# Nanobody substitutions against a Corynebacterium MmcQ/YjbR family protein

A protein surface crowded with charged and amide side chains is difficult to bind, because groups stripped of water need new partners. This site on a Corynebacterium MmcQ/YjbR family DNA-binding protein posed that problem, with helices rich in aspartate, glutamate and glutamine, interspersed with arginines and nonpolar residues. All structures and binding outcomes here were computer predictions, not measurements.

Target sequence: MMDGSGIYAVARQRAGEMLGSQAQRPFGPDWEVFKVCGKVFLLLTAVTGQEQMIVKADPEDGQALRQQYPFIVPGYHMNKKHWVSVYPHGELQQQLIEELVTDSYRLVVEKLPRAQRPIYPEVLR

Starting nanobody: QVQLQESGGGLVQAGGSLRLSCAASEHTFNSAVMGWFRQAPGKEREFVAAIRRFLNRAYYADSVKGRFTISRDNAKRTQYLQMSSLKPEDTAVYYCAAQERPGFGFSAEDFDYWGQGTQVTVSS

Numbering runs sequentially along each chain, without an antibody scheme. Substitutions were all in the binder, and each step was compared with the current lead, initially the starting nanobody.

## The CDR3 loop and the acidic patches

The first step was Phe104→Arg + Glu109→Trp + Asp110→Tyr in CDR3. Phe104 had rested against target Tyr105, Arg106 and Tyr120, while the other two made no stable contact. The prediction was probably no real difference in affinity, and the lead stayed. The binder shifted: Arg104 only grazed the target, Trp109 met target Glu122, and CDR2 gained backbone hydrogen bonds to Gln68 and Tyr69. These gains may have offset lost bonds to target Gln95 and Glu98.

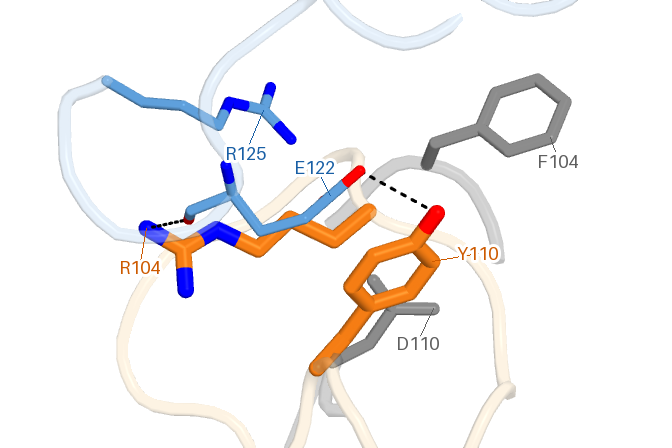
Phe104→Arg and Asp110→Tyr near target Glu122 and Arg125, with the old binder overlaid on the new pose (old side chains gray, new orange, target blue). Dashes in these pictures mark polar contacts in a single prediction; a bond that most other predictions lack is treated as absent in the text.

Arg57→Tyr + Arg101→Asp replaced CDR2's salt bridges to target Asp58 and Asp61, and CDR3's to Glu17 and Glu98. The variant was predicted to be worse than the lead. No reliable binding mode emerged, plausibly because both acidic patches lost a partner and one now faced another acid.

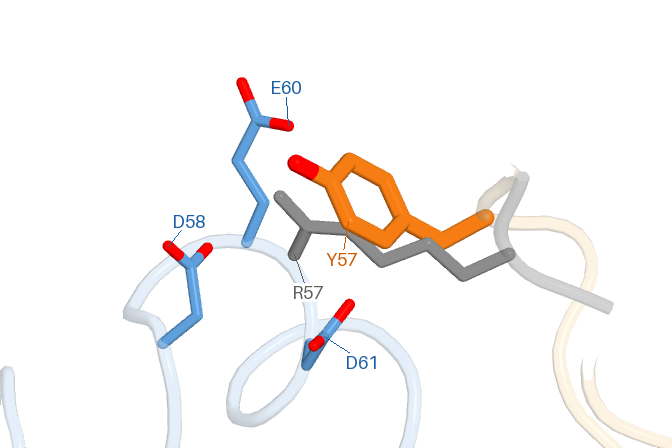
Arg57→Tyr overlaid on the earlier pose, beside target Asp58, Glu60 and Asp61.

Arg57→Lys + Arg101→Asn + Phe106→Asp changed the same arginines and a phenylalanine that brushed target Arg106. Modelled binding appeared diminished, with no dependable placement. Lysine kept its charge, so neutralizing position 101 or adding an acid was the likelier cause.

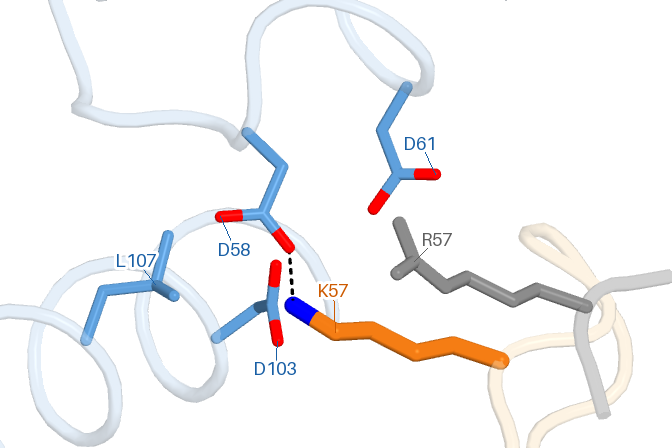
Arg57→Lys with target Asp58, Asp61, Asp103 and Leu107.

Arg53→His + Arg57→Lys + Phe104→Trp altered a hydrogen bond to target Gln95, the Asp58 and Asp61 bridges, and the ring beside Tyr105. This sequence was predicted to bind about as tightly and was not retained. His53 lost contact, Lys57 still bridged to Asp61, and Trp104 reached target Met18 and Val123. Lysine thus seemed tolerable at 57, at least in this combination.

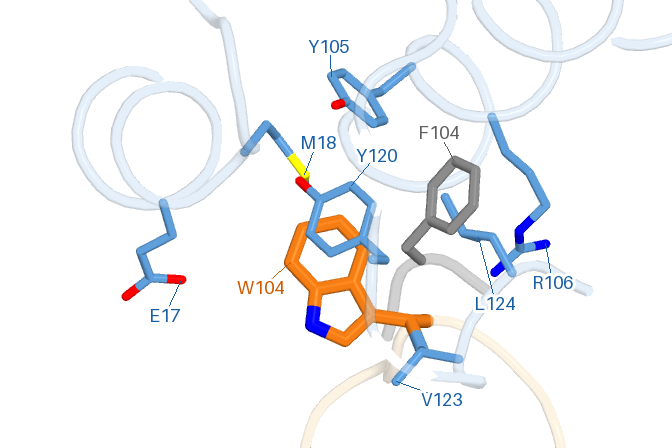
Phe104→Trp among target Met18, Tyr105, Arg106, Tyr120 and Val123.

Arg57→Pro + Arg101→Ser again removed the bridges to both acidic patches. The computed result was a probable loss in affinity, and the complex was poorly defined. Neither replacement carried charge, and proline may also have strained CDR2.

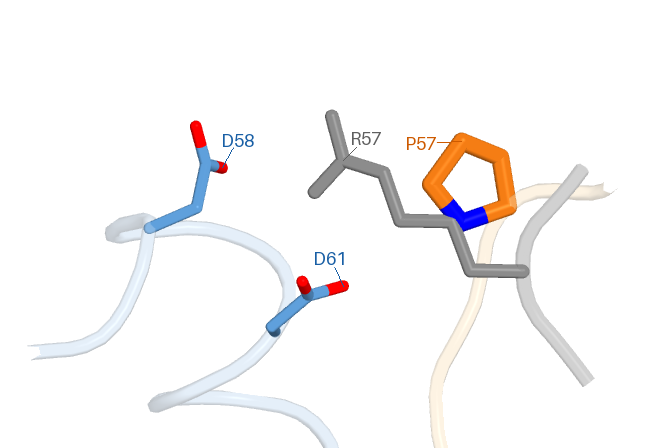
Arg57→Pro beside target Asp58 and Asp61.

Tyr59→Phe + Arg101→Gly removed Arg101's bridges and the hydroxyl of a tyrosine lying loosely near target Asp61, Asp103 and Arg106. It fared worse than the lead in prediction, without a clear pose. Arg101 had been replaced in every weaker variant so far, suggesting that its pairing with target acids outweighed repulsion from nearby target Arg14.

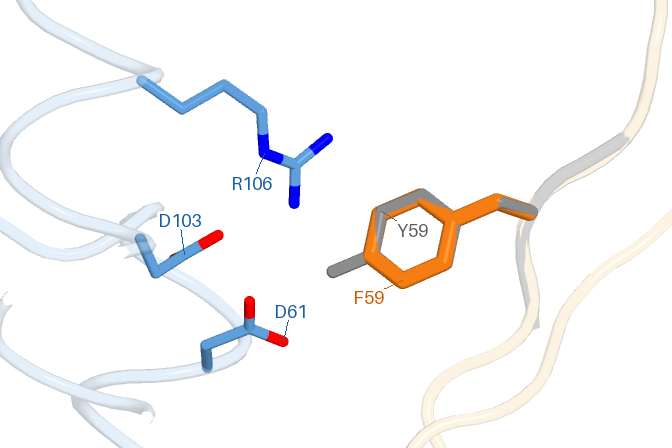
Tyr59→Phe overlaid on the earlier pose, near target Asp61, Asp103 and Arg106.

## The CDR2 tip and the helix around Gln95

Phe54→Asn + Phe106→Leu exchanged a ring lying on target Gln93, Gln95, Leu96 and Glu99, and the one brushing Arg106. Predicted binding appeared enhanced, and this became the current lead. Asn54 hydrogen-bonded to Gln95 and Glu99, with backbone bonds to Gln68 and Tyr69, and binder Tyr59 bonded to target Asp61. Leu106 made no lasting contact. An amide plausibly suited these polar surroundings, though neither substitution was tested alone.

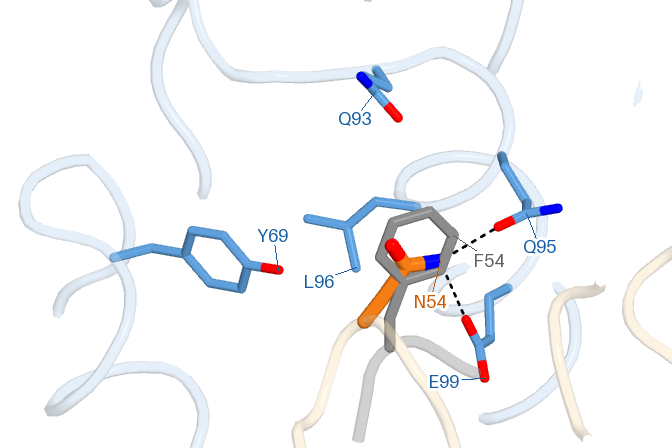
Phe54→Asn with target Tyr69, Gln93, Gln95, Leu96 and Glu99.

Asn54→Gly + Asn56→Leu + Pro102→Arg changed that amide, a residue skimming target Gln68, and a proline seated on Gln95, Glu98 and Glu99. The sequence was predicted to bind far more loosely and could not be placed reliably. Both loops may have lost their shape, and Arg102 would have lain near target Arg14.

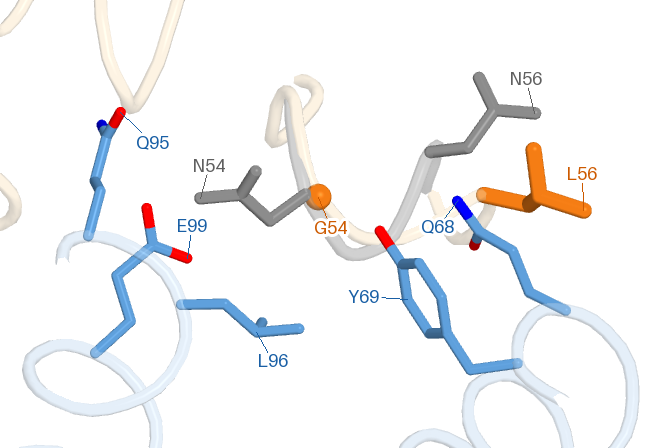
Asn54→Gly and Asn56→Leu near target Gln68, Tyr69, Gln95, Leu96 and Glu99.

Asn54→Phe + Leu55→Ile + Phe104→Ser restored the ring at 54, reshaped a leucine touching target Asp61 and Leu65, and removed the ring spanning Met18, Tyr105 and Arg106. The model indicated a probable gain in affinity, and all three were carried forward. Phe54 kept the backbone bonds to Gln68 and Tyr69, Ile55 kept leucine's partners, and Ser104 hydrogen-bonded to target Arg106. Binder Asn56 gained a backbone bond to Gln68. Loop seating may therefore have mattered more than the choice between amide and ring at 54.

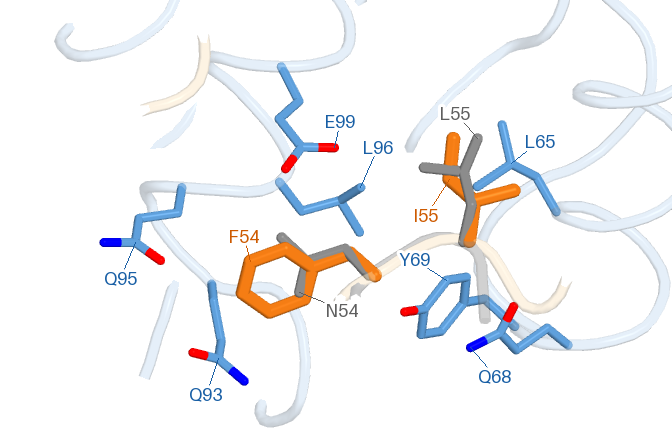
Asn54→Phe and Leu55→Ile with target Leu65, Gln68, Tyr69, Gln95 and Leu96.

## The acidic cluster, Gln68 and Arg106

Arg52→Ser + Arg57→Phe removed salt bridges from position 52 to target Asp61, Glu99 and Asp103, and from 57 to Asp58, Glu60 and Asp61. The prediction was far worse than for the lead, with no credible complex. The clustered carboxylates were probably left without compensating charge.

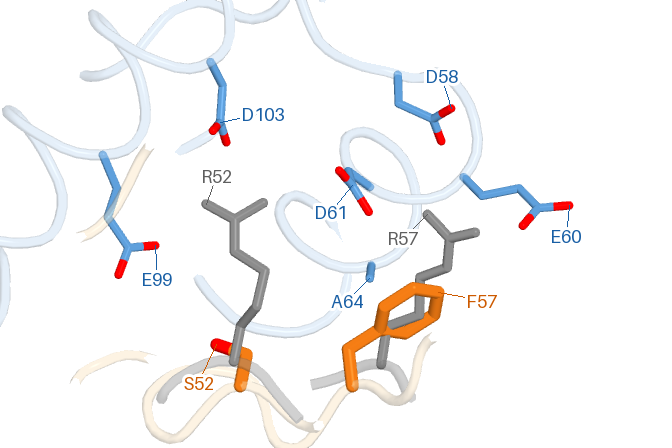
Arg52→Ser and Arg57→Phe overlaid on the earlier pose, facing target Asp58, Glu60, Asp61, Glu99 and Asp103.

Asn56→His + Ser104→Asp changed the residues bonded to target Gln68 and Arg106, respectively. Computed binding appeared greatly diminished, and the pose was uncertain. Aspartate might have paired with Arg106, but target Asp103 was close enough to repel it, and histidine may have fitted CDR2 poorly.

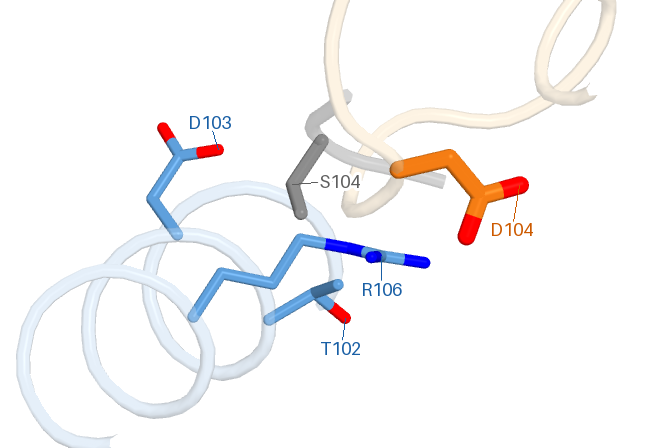
Ser104→Asp overlaid on the earlier pose, near target Thr102, Asp103 and Arg106.

Arg53→Trp + Ser104→Arg replaced the hydrogen-bond partners of target Gln95 and Arg106. The sequence was expected to bind much more loosely, with no settled orientation. Tryptophan's bulk or repulsion from Arg106 could have been responsible, although arginine at 104 had been tolerated in the shifted pose of the first step.

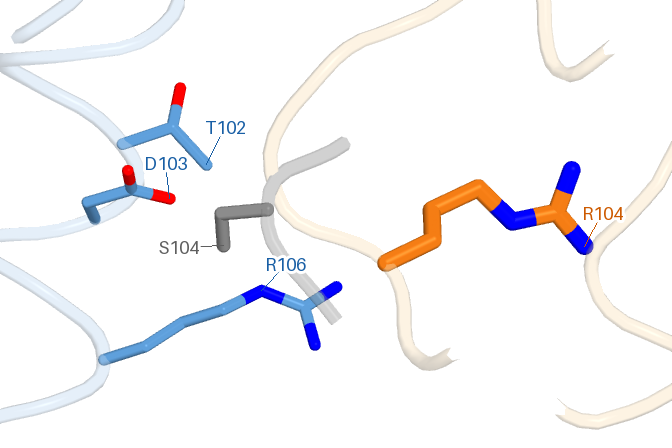
Ser104→Arg near target Thr102, Asp103 and Arg106.

Asn56→Gln + Asp110→Glu lengthened the residue bonded through its backbone to target Gln68, and an acid that now bridged to target Arg106. A large loss in affinity was predicted, with no trustworthy pose. The contacts did not explain this, as both substitutions conserved the chemistry; asparagine may have supported a particular turn.

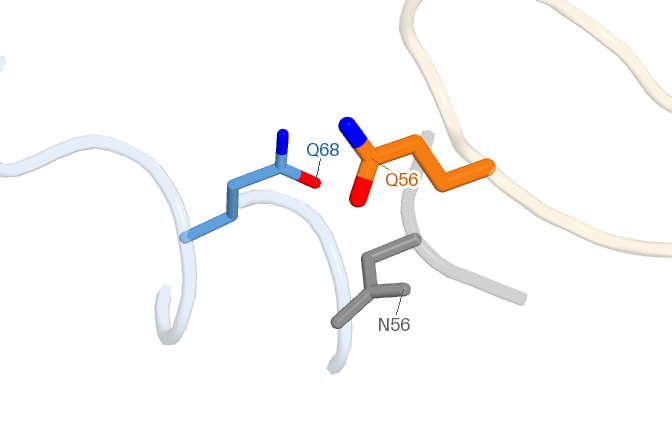
Asn56→Gln beside target Gln68.

Arg53→Lys + Ile55→Val + Gly103→Lys altered the bond to target Gln95, the contact with Asp61 and Leu65, and a glycine whose backbone bonded to Arg106. Predicted binding was far worse than the lead's, and no convincing arrangement was found. Lysine at 103 may have crowded and repelled Arg106.

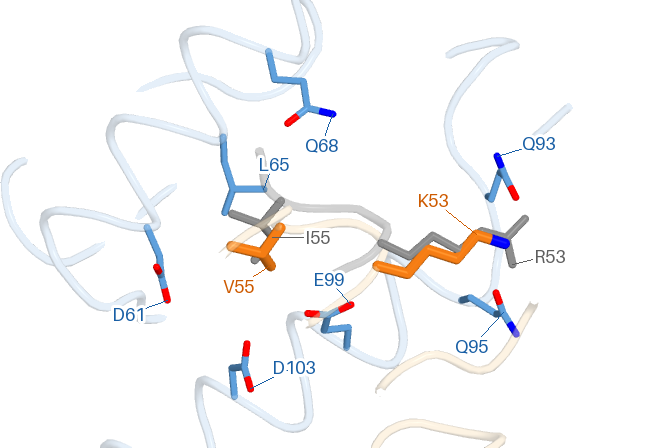
Arg53→Lys and Ile55→Val near target Asp61, Leu65, Gln95 and Glu99.

Arg52→Ser + Asn56→Asp + Gly105→Asp changed the arginine among the target's acids, the partner of Gln68, and a glycine just reaching Arg106. Modelled binding appeared sharply diminished, leaving the pose unresolved. Losing a cation while adding two acids probably suited this acidic surface badly.

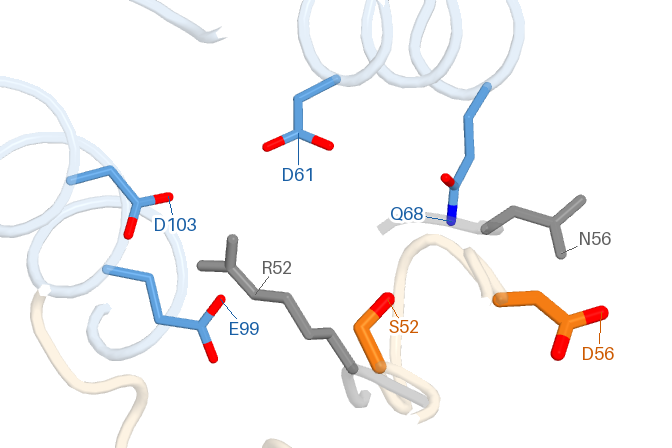
Arg52→Ser and Asn56→Asp overlaid on the earlier pose, near target Asp61, Gln68, Glu99 and Asp103.

Ala32→Val + Ser104→Tyr + Asp110→Tyr enlarged a CDR1 residue grazing target Glu99, and replaced the serine and aspartate bonded to Arg106. The sequence was predicted to bind more tightly and became the current lead. Val32 settled against target Gln95 and Glu99, while Tyr104 covered Met18, Thr102, Tyr105, Arg106 and Ile119 and made a backbone bond to Arg106. Tyr110 only skimmed Pro121 and Glu122. Broader packing plausibly outweighed the lost salt bridge, although individual contributions were not separated.

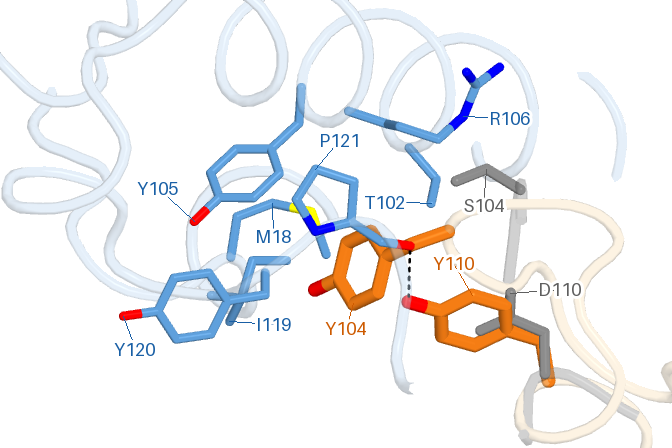
Ser104→Tyr and Asp110→Tyr with target Met18, Thr102, Tyr105, Arg106, Ile119 and Pro121.

## The complete interface

The best design carried Ala32→Val + Leu55→Ile + Phe104→Tyr + Phe106→Leu + Asp110→Tyr relative to the start. Its predicted binding was far better, with moderate confidence in the modelled interface.

Final nanobody: QVQLQESGGGLVQAGGSLRLSCAASEHTFNSVVMGWFRQAPGKEREFVAAIRRFINRAYYADSVKGRFTISRDNAKRTQYLQMSSLKPEDTAVYYCAAQERPGYGLSAEYFDYWGQGTQVTVSS

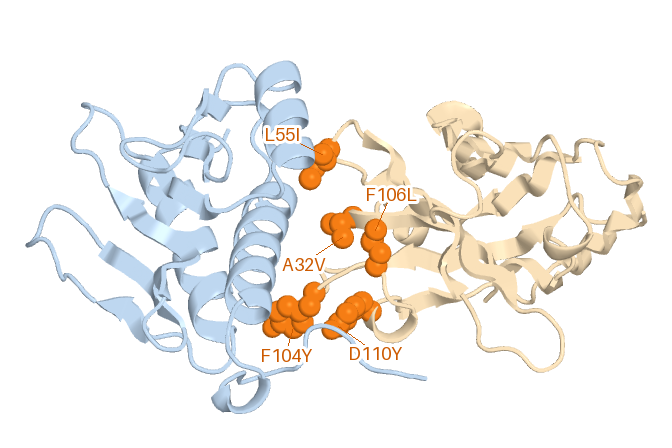
The final complex, with the target pale blue, the binder pale orange and side chains differing from the start as orange spheres.

The predictions favored positive charge facing the target's acids: Arg52 at Asp61, Glu99 and Asp103, Arg57 (or possibly lysine) at Asp58 to Asp61, and Arg101 at Glu17. Around these they favored phenylalanine or asparagine at 54 against target Gln95 and Leu96, an aliphatic residue at 55 on Leu65, Asn56 beside Gln68, and Val32 and Pro102 on the helix bearing Glu99. Position 104 accepted several side chains, with tyrosine covering target Met18 and Tyr105 in the best design.

The predictions argued against neutralizing those arginines, adding acids at the interface, or replacing Asn56, Pro102, Gly103 or Gly105. Because substitutions always came in groups, each of these preferences remained an inference.